# Sequential edits to a minibinder against an Rv0428c-like SH3 domain protein

The target was a bacterial histone acetyltransferase Rv0428c-like SH3 domain-containing protein.

Target sequence: MPPRQNAVAPGDVGKRVSFQYELPNGYVGEAVGILEAWDEPANTYLVRNRDGELVRVPALGVRYGKVIGR

Starting minibinder sequence: SVITVPAPKSKRNAMRFYNALRRNRLAFERIKGGYVNIIADSDAELAAAQRVVAEAIRLGLISSANLFDSDREADAWIRRQQ

Co-folded model of the target and the binder:
């Protein structure tokens, strides 16, 4: 199992990001889009994907995160 | 660069393919209409993506792959397949 690696910080709001993440229920997912917000009380990234959906990515579940160039 | 592939038809093949992309830390999106876009920002990422895709074709998980310079070009191609 590769080590967790998250290069995205709350200060990256407005940038295009890619996350691979897991939820407590065992779901493993992907989120690609604009980091629209950081929900500090929930410790969660809010990513707006290509379909306009707001994807909630809990920071504790991030397996891999990076800022995408274009 | 973006590599566009048809999504695998079975849940089992899809899981095998997506897990291979995840193990290689490749960014990807599932696209309406039955495609997957794999996003590579560097030569190293592109080489890894091409390696995973080639193996997936060899194993029969996906049928083909098309390489584009951008998301815009990939999405335009996908629309033409509809």
């Amino acid at each position: 199992m590769p080590p967790r690696q998250n290069a995205v910080a709350p200060g990256d709001v407005g940038k295009r990001v890619s996350f691979q993440y897991e939820l407590p229920n065992g779901y493993v997912g992907e989120a690609v889009g604009i980091l629209e917000a950081w929900d500090e009380p929930a410790n969660t990234y809010l990513v707006r994907n290509r379909d306009g959906e707001l994807v909630r990515v809990p920071a504790l579940g991030v397996r891999y995160g990076k800022v995408i160039g274009r | 660069s973006v590599i566009t592939v048809p999504a695998p038809k079975s849940k089992r093949n899809a899981m095998r393919f997506y897990n291979a992309l995840r193990r290689n830390r490749l960014a990807f999106e599932r696209i309406k209409g039955g495609y997957v876009n794999i996003i590579a920002d560097s030569d190293a990422e592109l080489a890894a993506a091409q390696r995973v895709v080639a193996e997936a074709i060899r194993l029969g998980l996906i049928s083909s792959a098309n390489l584009f310079d951008s998301d815009r070009e990939a999405d335009a191609w996908i629309r033409r397949q509809q």

All structures and effects on binding described here were predicted computationally, not measured.

## Trial 1: R22D and A27Y

Given R22D and A27Y, predicted binding dropped sharply against the reference, the best design so far, here the starting sequence. Binder R22, in helix 1, had rested against target Q20 and V28 and formed a salt bridge with target E30, while binder loop residue A27 had grazed target S18 and Q20. The variant could not be placed reliably. Aspartate may have repelled target E30, and tyrosine may have crowded the loop.

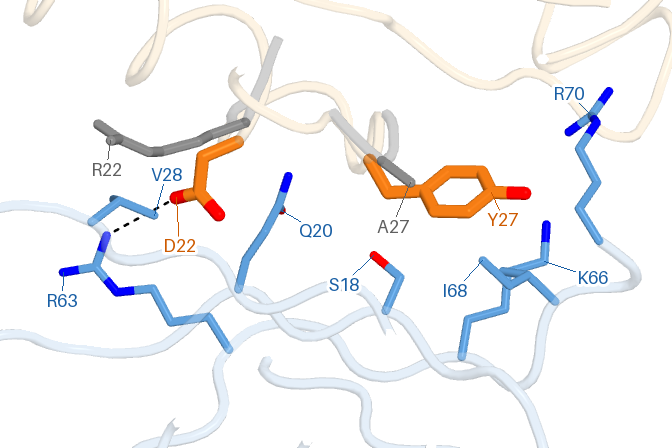
R22D and A27Y, with old side chains in gray, new ones in orange, and target residues including S18, Q20 and V28 in blue. Throughout, dashed lines are the polar contacts of just the one model drawn; the text counts only contacts that most of the models share.

## Trial 2: F28N, N37D and D75W

With F28N, N37D and D75W, the complex was expected to form less readily. Binder F28, in strand 2, had lain against target E30. Target R50 had been brushed by binder N37 in strand 3 and paired with binder D75 in helix 3. No dependable arrangement emerged, but losing the aromatic contact or the charge pair could account for the decline.

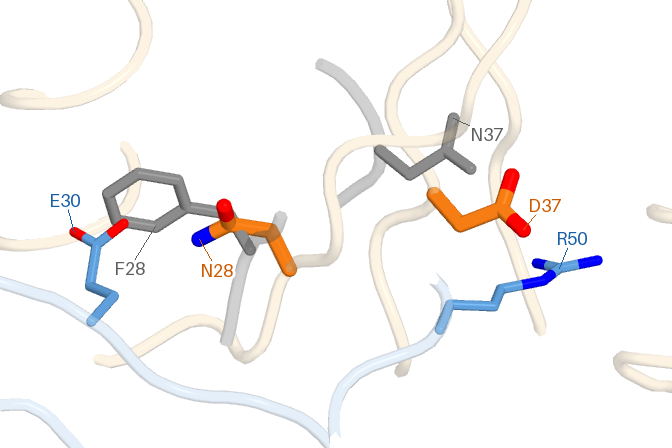
F28N and N37D beside target E30 and R50.

## Trial 3: R22P and E45L

Introducing R22P and E45L greatly decreased predicted affinity. The edits removed the charges that had linked binder R22 to target E30 and binder E45, in helix 2, to target K66. Proline could also have distorted helix 1, although the modelled complex was too uncertain to show new contacts.

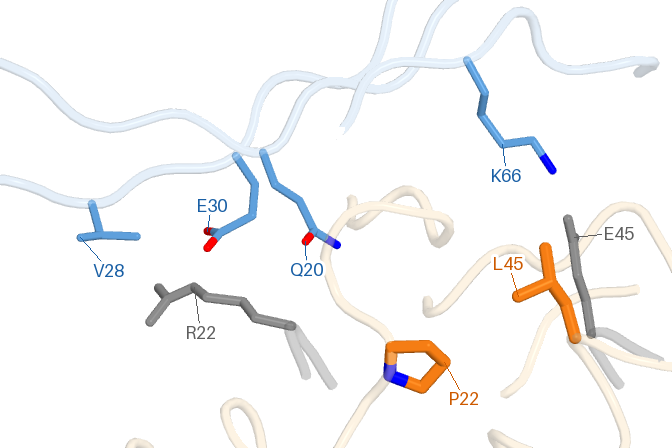
R22P and E45L laid onto the earlier design's pose, with target Q20, V28, E30 and K66.

## Trial 4: I31M and D41E

For I31M and D41E, the affinity prediction was a decline from the reference. In binder strand 2, methionine leaned on target R50 as isoleucine had. Binder loop residue 41 still touched target I68 and hydrogen-bonded to the backbone of target G69, but lost its salt bridge with target K66. That loss may have outweighed a new contact between binder R25 and target P2, though neither edit was tested alone.

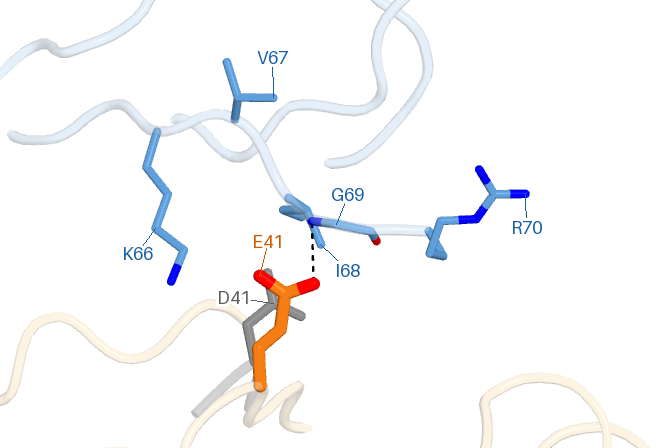
D41E beside target K66, I68 and G69.

## Trial 5: R22Y, E29P and I39D

Computed affinity after R22Y, E29P and I39D was much reduced. Besides removing the partner of target E30, the trial replaced binder E29, which had reached from strand 2 to contact target V32 and pair with target R16 and R50. Binder I39, in strand 3, had only skimmed target R16, V32 and I68. The variant's placement was unresolved. Lost charge pairs were a plausible cause, as was proline, which lacks the backbone hydrogen used in strand pairing.

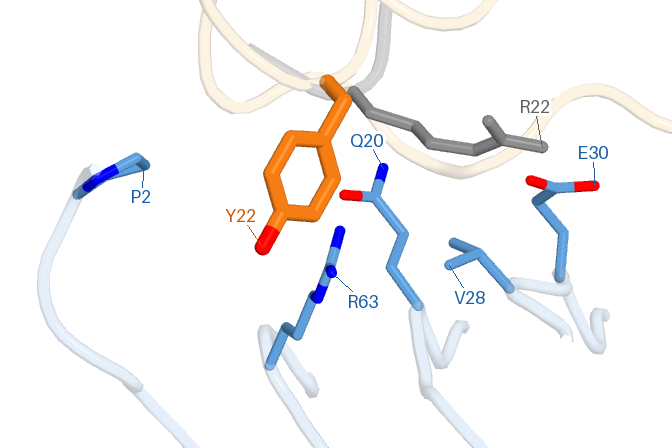
R22Y superimposed on the earlier design's pose, with target Q20, V28 and E30.

## Trial 6: E29L and D75Y

Modelled binding fell steeply with E29L and D75Y. Binder E29 had formed salt bridges with target R16 and R50, and binder D75 with target R50. The new contacts could not be established, but the result suggested that these target arginines needed acidic partners, for which uncharged bulk was a poor substitute.

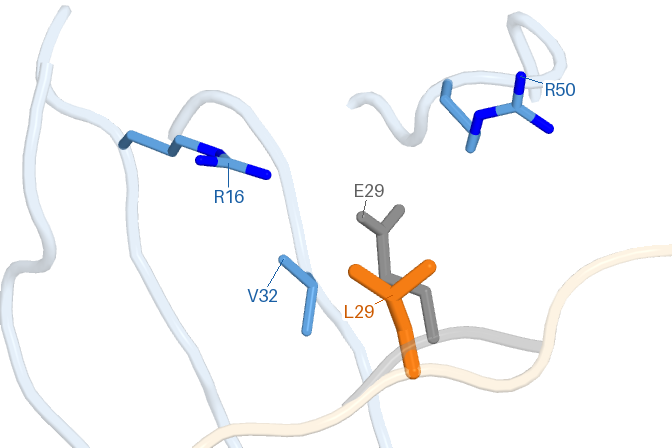
E29L beside target R16, V32 and R50.

## Trial 7: A27V, L59R and D71E

Once the binder carried A27V, L59R and D71E, its complex was predicted to form far more readily. Binder V27 settled against target S18, which alanine had scarcely reached, and binder R22 gained a hydrogen bond to the backbone of target V28. Binder E71, in helix 3, kept aspartate's salt bridge with target R16, while position 59 in binder helix 2 had no lasting target contact before or after. A snugger fit by valine was a plausible explanation, though not an isolated one. All three edits entered the reference.

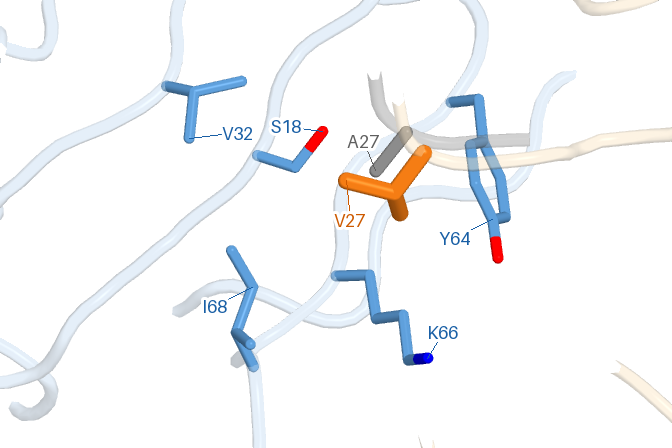
A27V among target S18, V32, Y64, K66 and I68.

## Trial 8: L26M and I31Y

Introducing L26M and I31Y strongly decreased computed affinity. Binder loop residue 26 kept its backbone hydrogen bond to target Q20. Binder Y31 stayed against target R50 and added a hydrogen bond to it, and binder E71 also paired with that arginine. However, salt bridges disappeared between binder E29 and target R16 and between binder D41 and target K66. The gains around target R50 may have come at the expense of the wider fit.

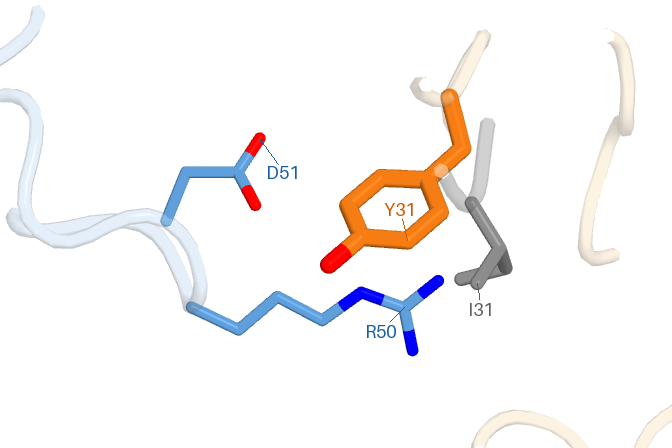
I31Y beside target R50 and D51.

## Trial 9: R22A and N37D

The prediction for R22A and N37D was a decline in affinity from the reference. Binder A22 only brushed target Q20 and V28, lacking arginine's salt bridge to target E30 and hydrogen bond to the target V28 backbone. Binder D37, like asparagine, hardly reached target R50. Elsewhere, binder V27 met target I68, and binder D41 lost its pairing with target K66. The contacts pointed towards the missing arginine, without excluding an effect of N37D.

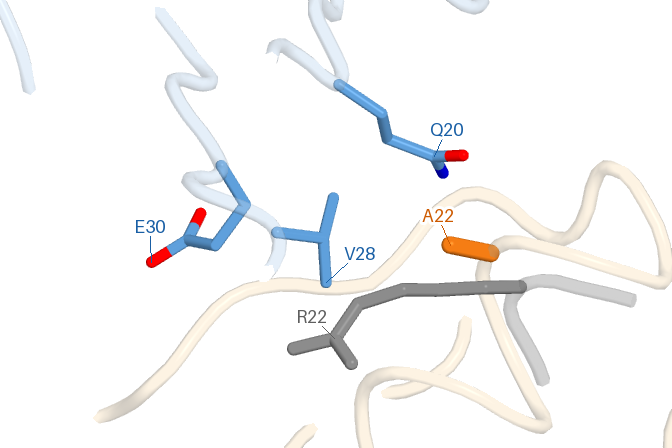
R22A beside target Q20, V28 and E30.

## Trial 10: R25N and K32D

Predicted affinity after R25N and K32D was reduced. Binder loop residue R25 had hydrogen-bonded to target Q5 and the backbones of target P3 and R63, while lying against target Y64. Asparagine kept only the Y64 contact and a hydrogen bond to R63. In another binder loop, K32 had touched target D51, so aspartate brought like charges together. Lost hydrogen bonds and repulsion probably outweighed new contacts from binder V27 to target K66 and I68, and from binder D41 to target G69.

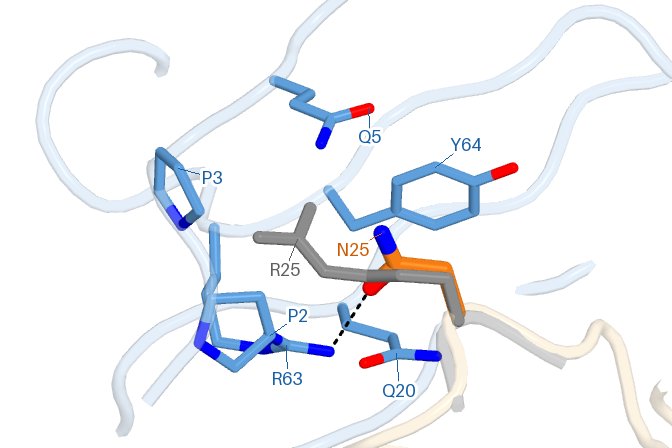
R25N among target P3, Q5, R63 and Y64.

## Trial 11: R22K, V27L and F28Y

Given R22K, V27L and F28Y, computed binding dropped sharply. Binder R22 had engaged target Q20, V28 and E30, with binder V27 against target S18 and binder F28 against target E30. Although each edit was chemically conservative, no trustworthy binding geometry was found. This patch may depend on exact side-chain shape as well as chemical class.

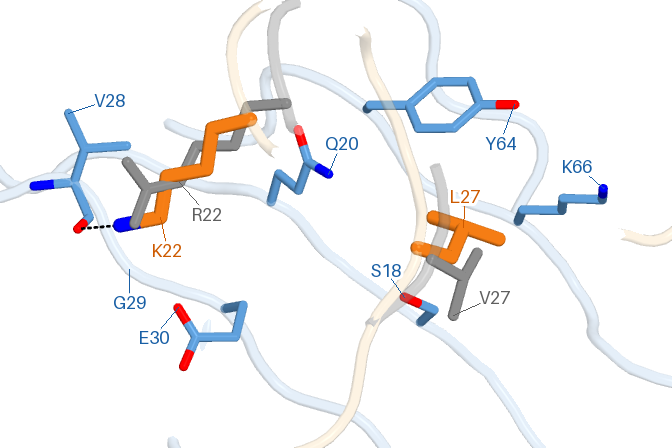
R22K and V27L near target S18, Q20, V28 and E30.

## Trial 12: L26F, E29D and R30G

With L26F, E29D and R30G, the complex was expected to form far less readily. Binder F26 preserved the backbone hydrogen bond to target Q20. The shorter binder D29 still touched target V32 and paired with target R50, but no longer with target R16. Glycine removed the salt bridge from binder R30 to target E30 and may have loosened strand 2. Reach, and not just charge, appeared to matter along this strand.

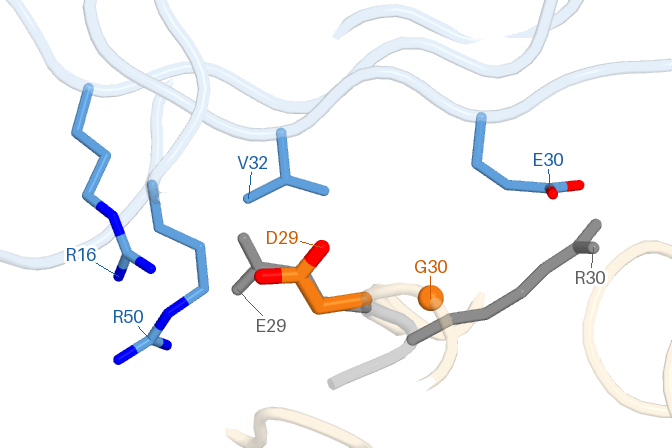
E29D and R30G beside target R16, E30, V32 and R50.

## Trial 13: N13D and Q50K

Introducing N13D and Q50K increased predicted affinity. Neither binder position, 13 in helix 1 or 50 in helix 2, touched the target consistently before or after, so the contacts did not explain the gain. Both edits were carried forward.

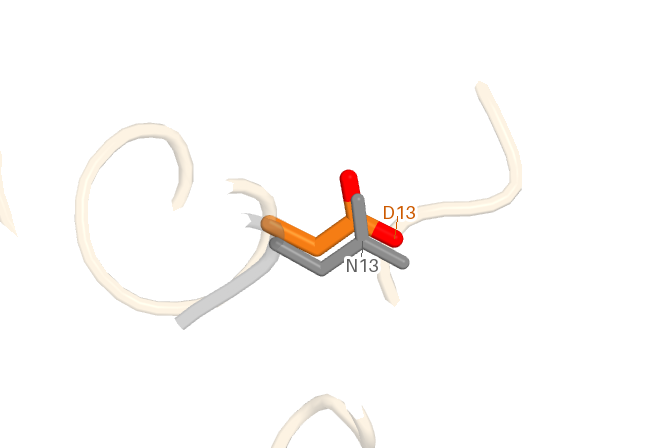
N13D, with no target residue close enough to be drawn.

## Trial 14: R22V, R23L and R25I

For R22V, R23L and R25I, computed affinity showed a large decline from the reference. Binder R22 had held target Q20, V28 and E30, while its helix neighbour R23 had grazed target P2. Binder R25 had rested on target P2 and Y64, with hydrogen bonds to target P3, R63 and Y64. The variant's position was uncertain, but aliphatic side chains cannot supply arginine's charge or hydrogen bonds, which probably contributed.

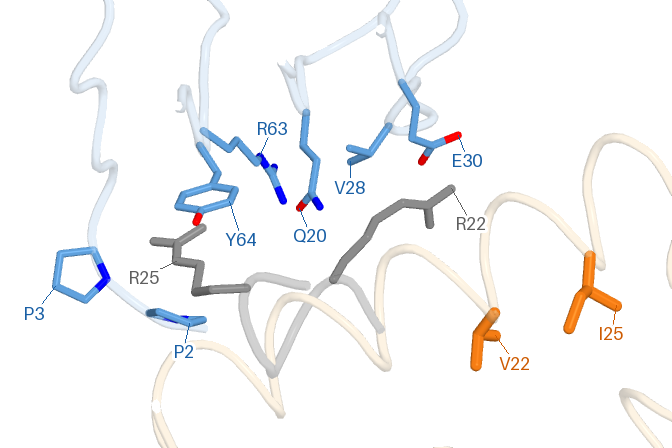
R25I and R22V laid onto the earlier design's pose, with target P2, P3, Q20, E30 and Y64.

## Trial 15: I31L, A40L, S63P and W77F

Modelled affinity after I31L, A40L, S63P and W77F was improved. Binder L31 lay against target R50, as isoleucine had. Binder positions 40 in strand 3, 63 in a loop and 77 in helix 3 had no persistent target contact in either design. The contacts left the gain unexplained, although an effect on the binder's own fold was possible. All four edits joined the reference.

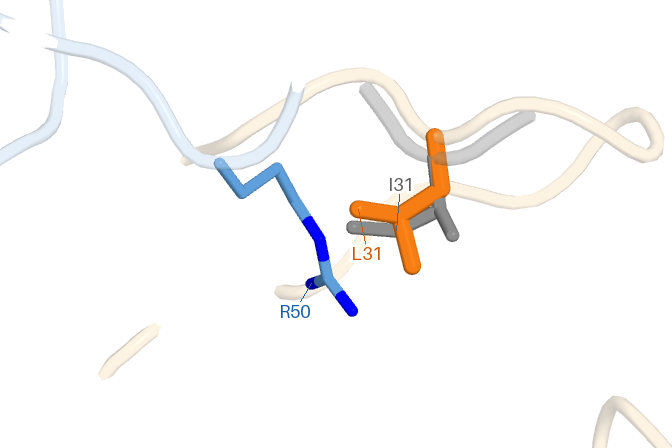
I31L beside target R50.

## Trial 16: R22K, R25K and E71S

Predicted binding fell steeply with R22K, R25K and E71S. Binder K22 kept arginine's polar interactions and its contact with target Q20, but no longer nestled against target V28. Binder K25 still touched target Y64, though without the backbone hydrogen bond, and exchanged target P2 and P3 for Q5. Binder S71 lost the salt bridge to target R16, while binder V27 gained contact with target V32. The missing acid, lysine's lack of arginine's broad, flat end group, or both could have been responsible.

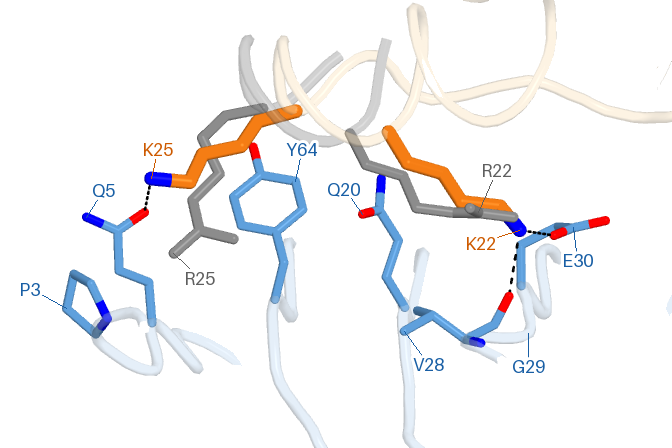
R25K and R22K among target Q5, Q20, V28, E30 and Y64.

## Trial 17: R25N, K32S, N37T and D41E

When the binder underwent R25N, K32S, N37T and D41E, its complex was predicted to form less readily. Binder N25 stayed against target P2 and Y64 but traded hydrogen bonds with target P3 and Y64 for one with target R63. Binder S32 lost contact with target D51, and binder T37 lost the faint touch on target R50. Elsewhere, binder E71 gained a salt bridge with target R50, and binder R22 lost its hydrogen bond to target V28. Binder E41 kept all of aspartate's contacts, including the pairing with target K66, so glutamate did not inevitably break that bridge. The losses around the other binder positions seemed the likelier cause.

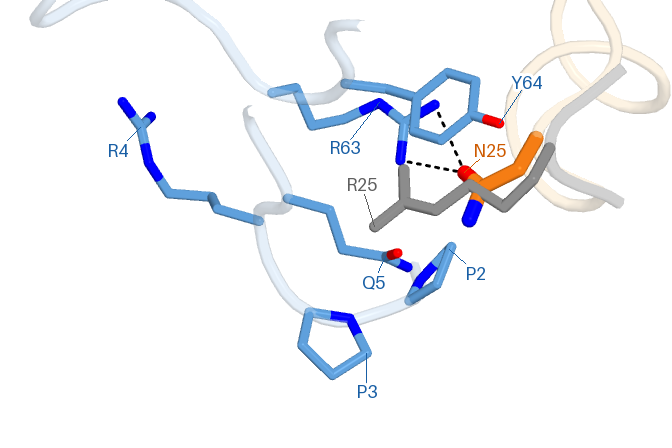
R25N near target P2, P3, R63 and Y64.

## Trial 18: V27A and L31I

Introducing V27A and L31I, both returns to the starting residues, greatly decreased computed affinity. Binder I31 maintained the contact with target R50, whereas binder A27 only skimmed target S18 and Q20. Binder R25 gained a hydrogen bond to target Q5 but lost its backbone bond to target Y64. Together with trial 7, this suggested that valine helped seat the loop, although position 27 was never changed alone.

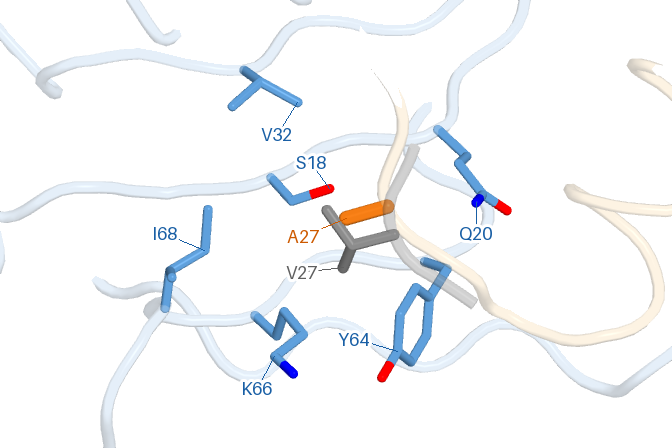
V27A among target S18, Q20, V32 and Y64.

## Trial 19: V27W, F28N, K32R and I39Y

The affinity prediction for V27W, F28N, K32R and I39Y was a large decline from the reference. Binder V27, F28 and K32 had contacted target S18, E30 and D51, respectively, and binder I39 had lightly touched target R16, V32 and I68. The new complex could not be modelled with confidence. Crowding by tryptophan or tyrosine, or loss of the phenylalanine ring, may have contributed.

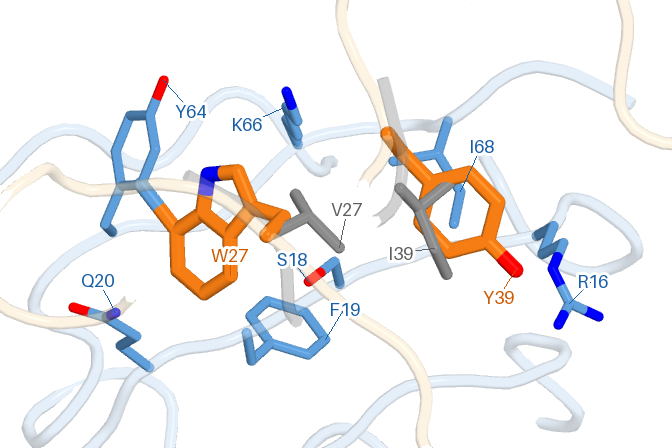
V27W and I39Y near target R16, S18, Y64 and I68.

## The final design and the target's preferences

The best design overall came from trial 15 and was predicted to bind far better than the start, with a confidently modelled interface. It carried N13D, A27V, I31L, A40L, Q50K, L59R, S63P, D71E and W77F.

Final sequence: SVITVPAPKSKRDAMRFYNALRRNRLVFERLKGGYVNIILDSDAELAAAKRVVAEAIRRGLIPSANLFDSEREADAFIRRQQ

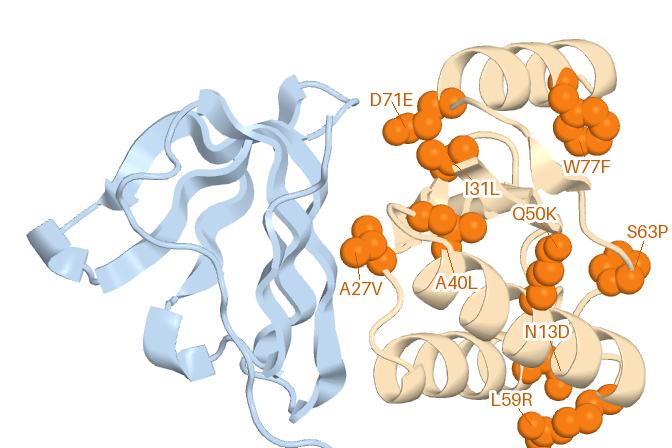
The whole final complex, with the target in pale blue, the binder in pale orange, and side chains that differ from the start as orange spheres.

Because every trial combined edits, preferences at single positions remained inferences. The predictions favored a binder that matched the target's charges patch by patch. Binder E29 was long enough to pair with target R16 and R50, supported by binder E71 and D75, respectively. Binder D41 and E45 supplied acids for target K66, while binder R22 and R30 supplied bases for target E30.

Around these charge pairs, the predictions favored close fit. Arginine was preferred at binder position 22, against target Q20 and V28, and at position 25, against target P2, P3 and Y64. Binder position 27 suited a compact, branched valine beside target S18, since designs with alanine, leucine, tyrosine or tryptophan fared worse. Binder L26 offered its backbone to target Q20, and the binder's aromatic F28, aliphatic L31 and basic K32 lay against target E30, R50 and D51, respectively.

The predictions disfavored replacing binder R22 or R25, even with lysine, shortening binder E29, neutralizing the interface acids, and placing an acid beside target E30 or D51. Designs with proline or glycine in binder strand 2, or a large aromatic at binder position 27 or 31, were likewise expected to bind much more weakly.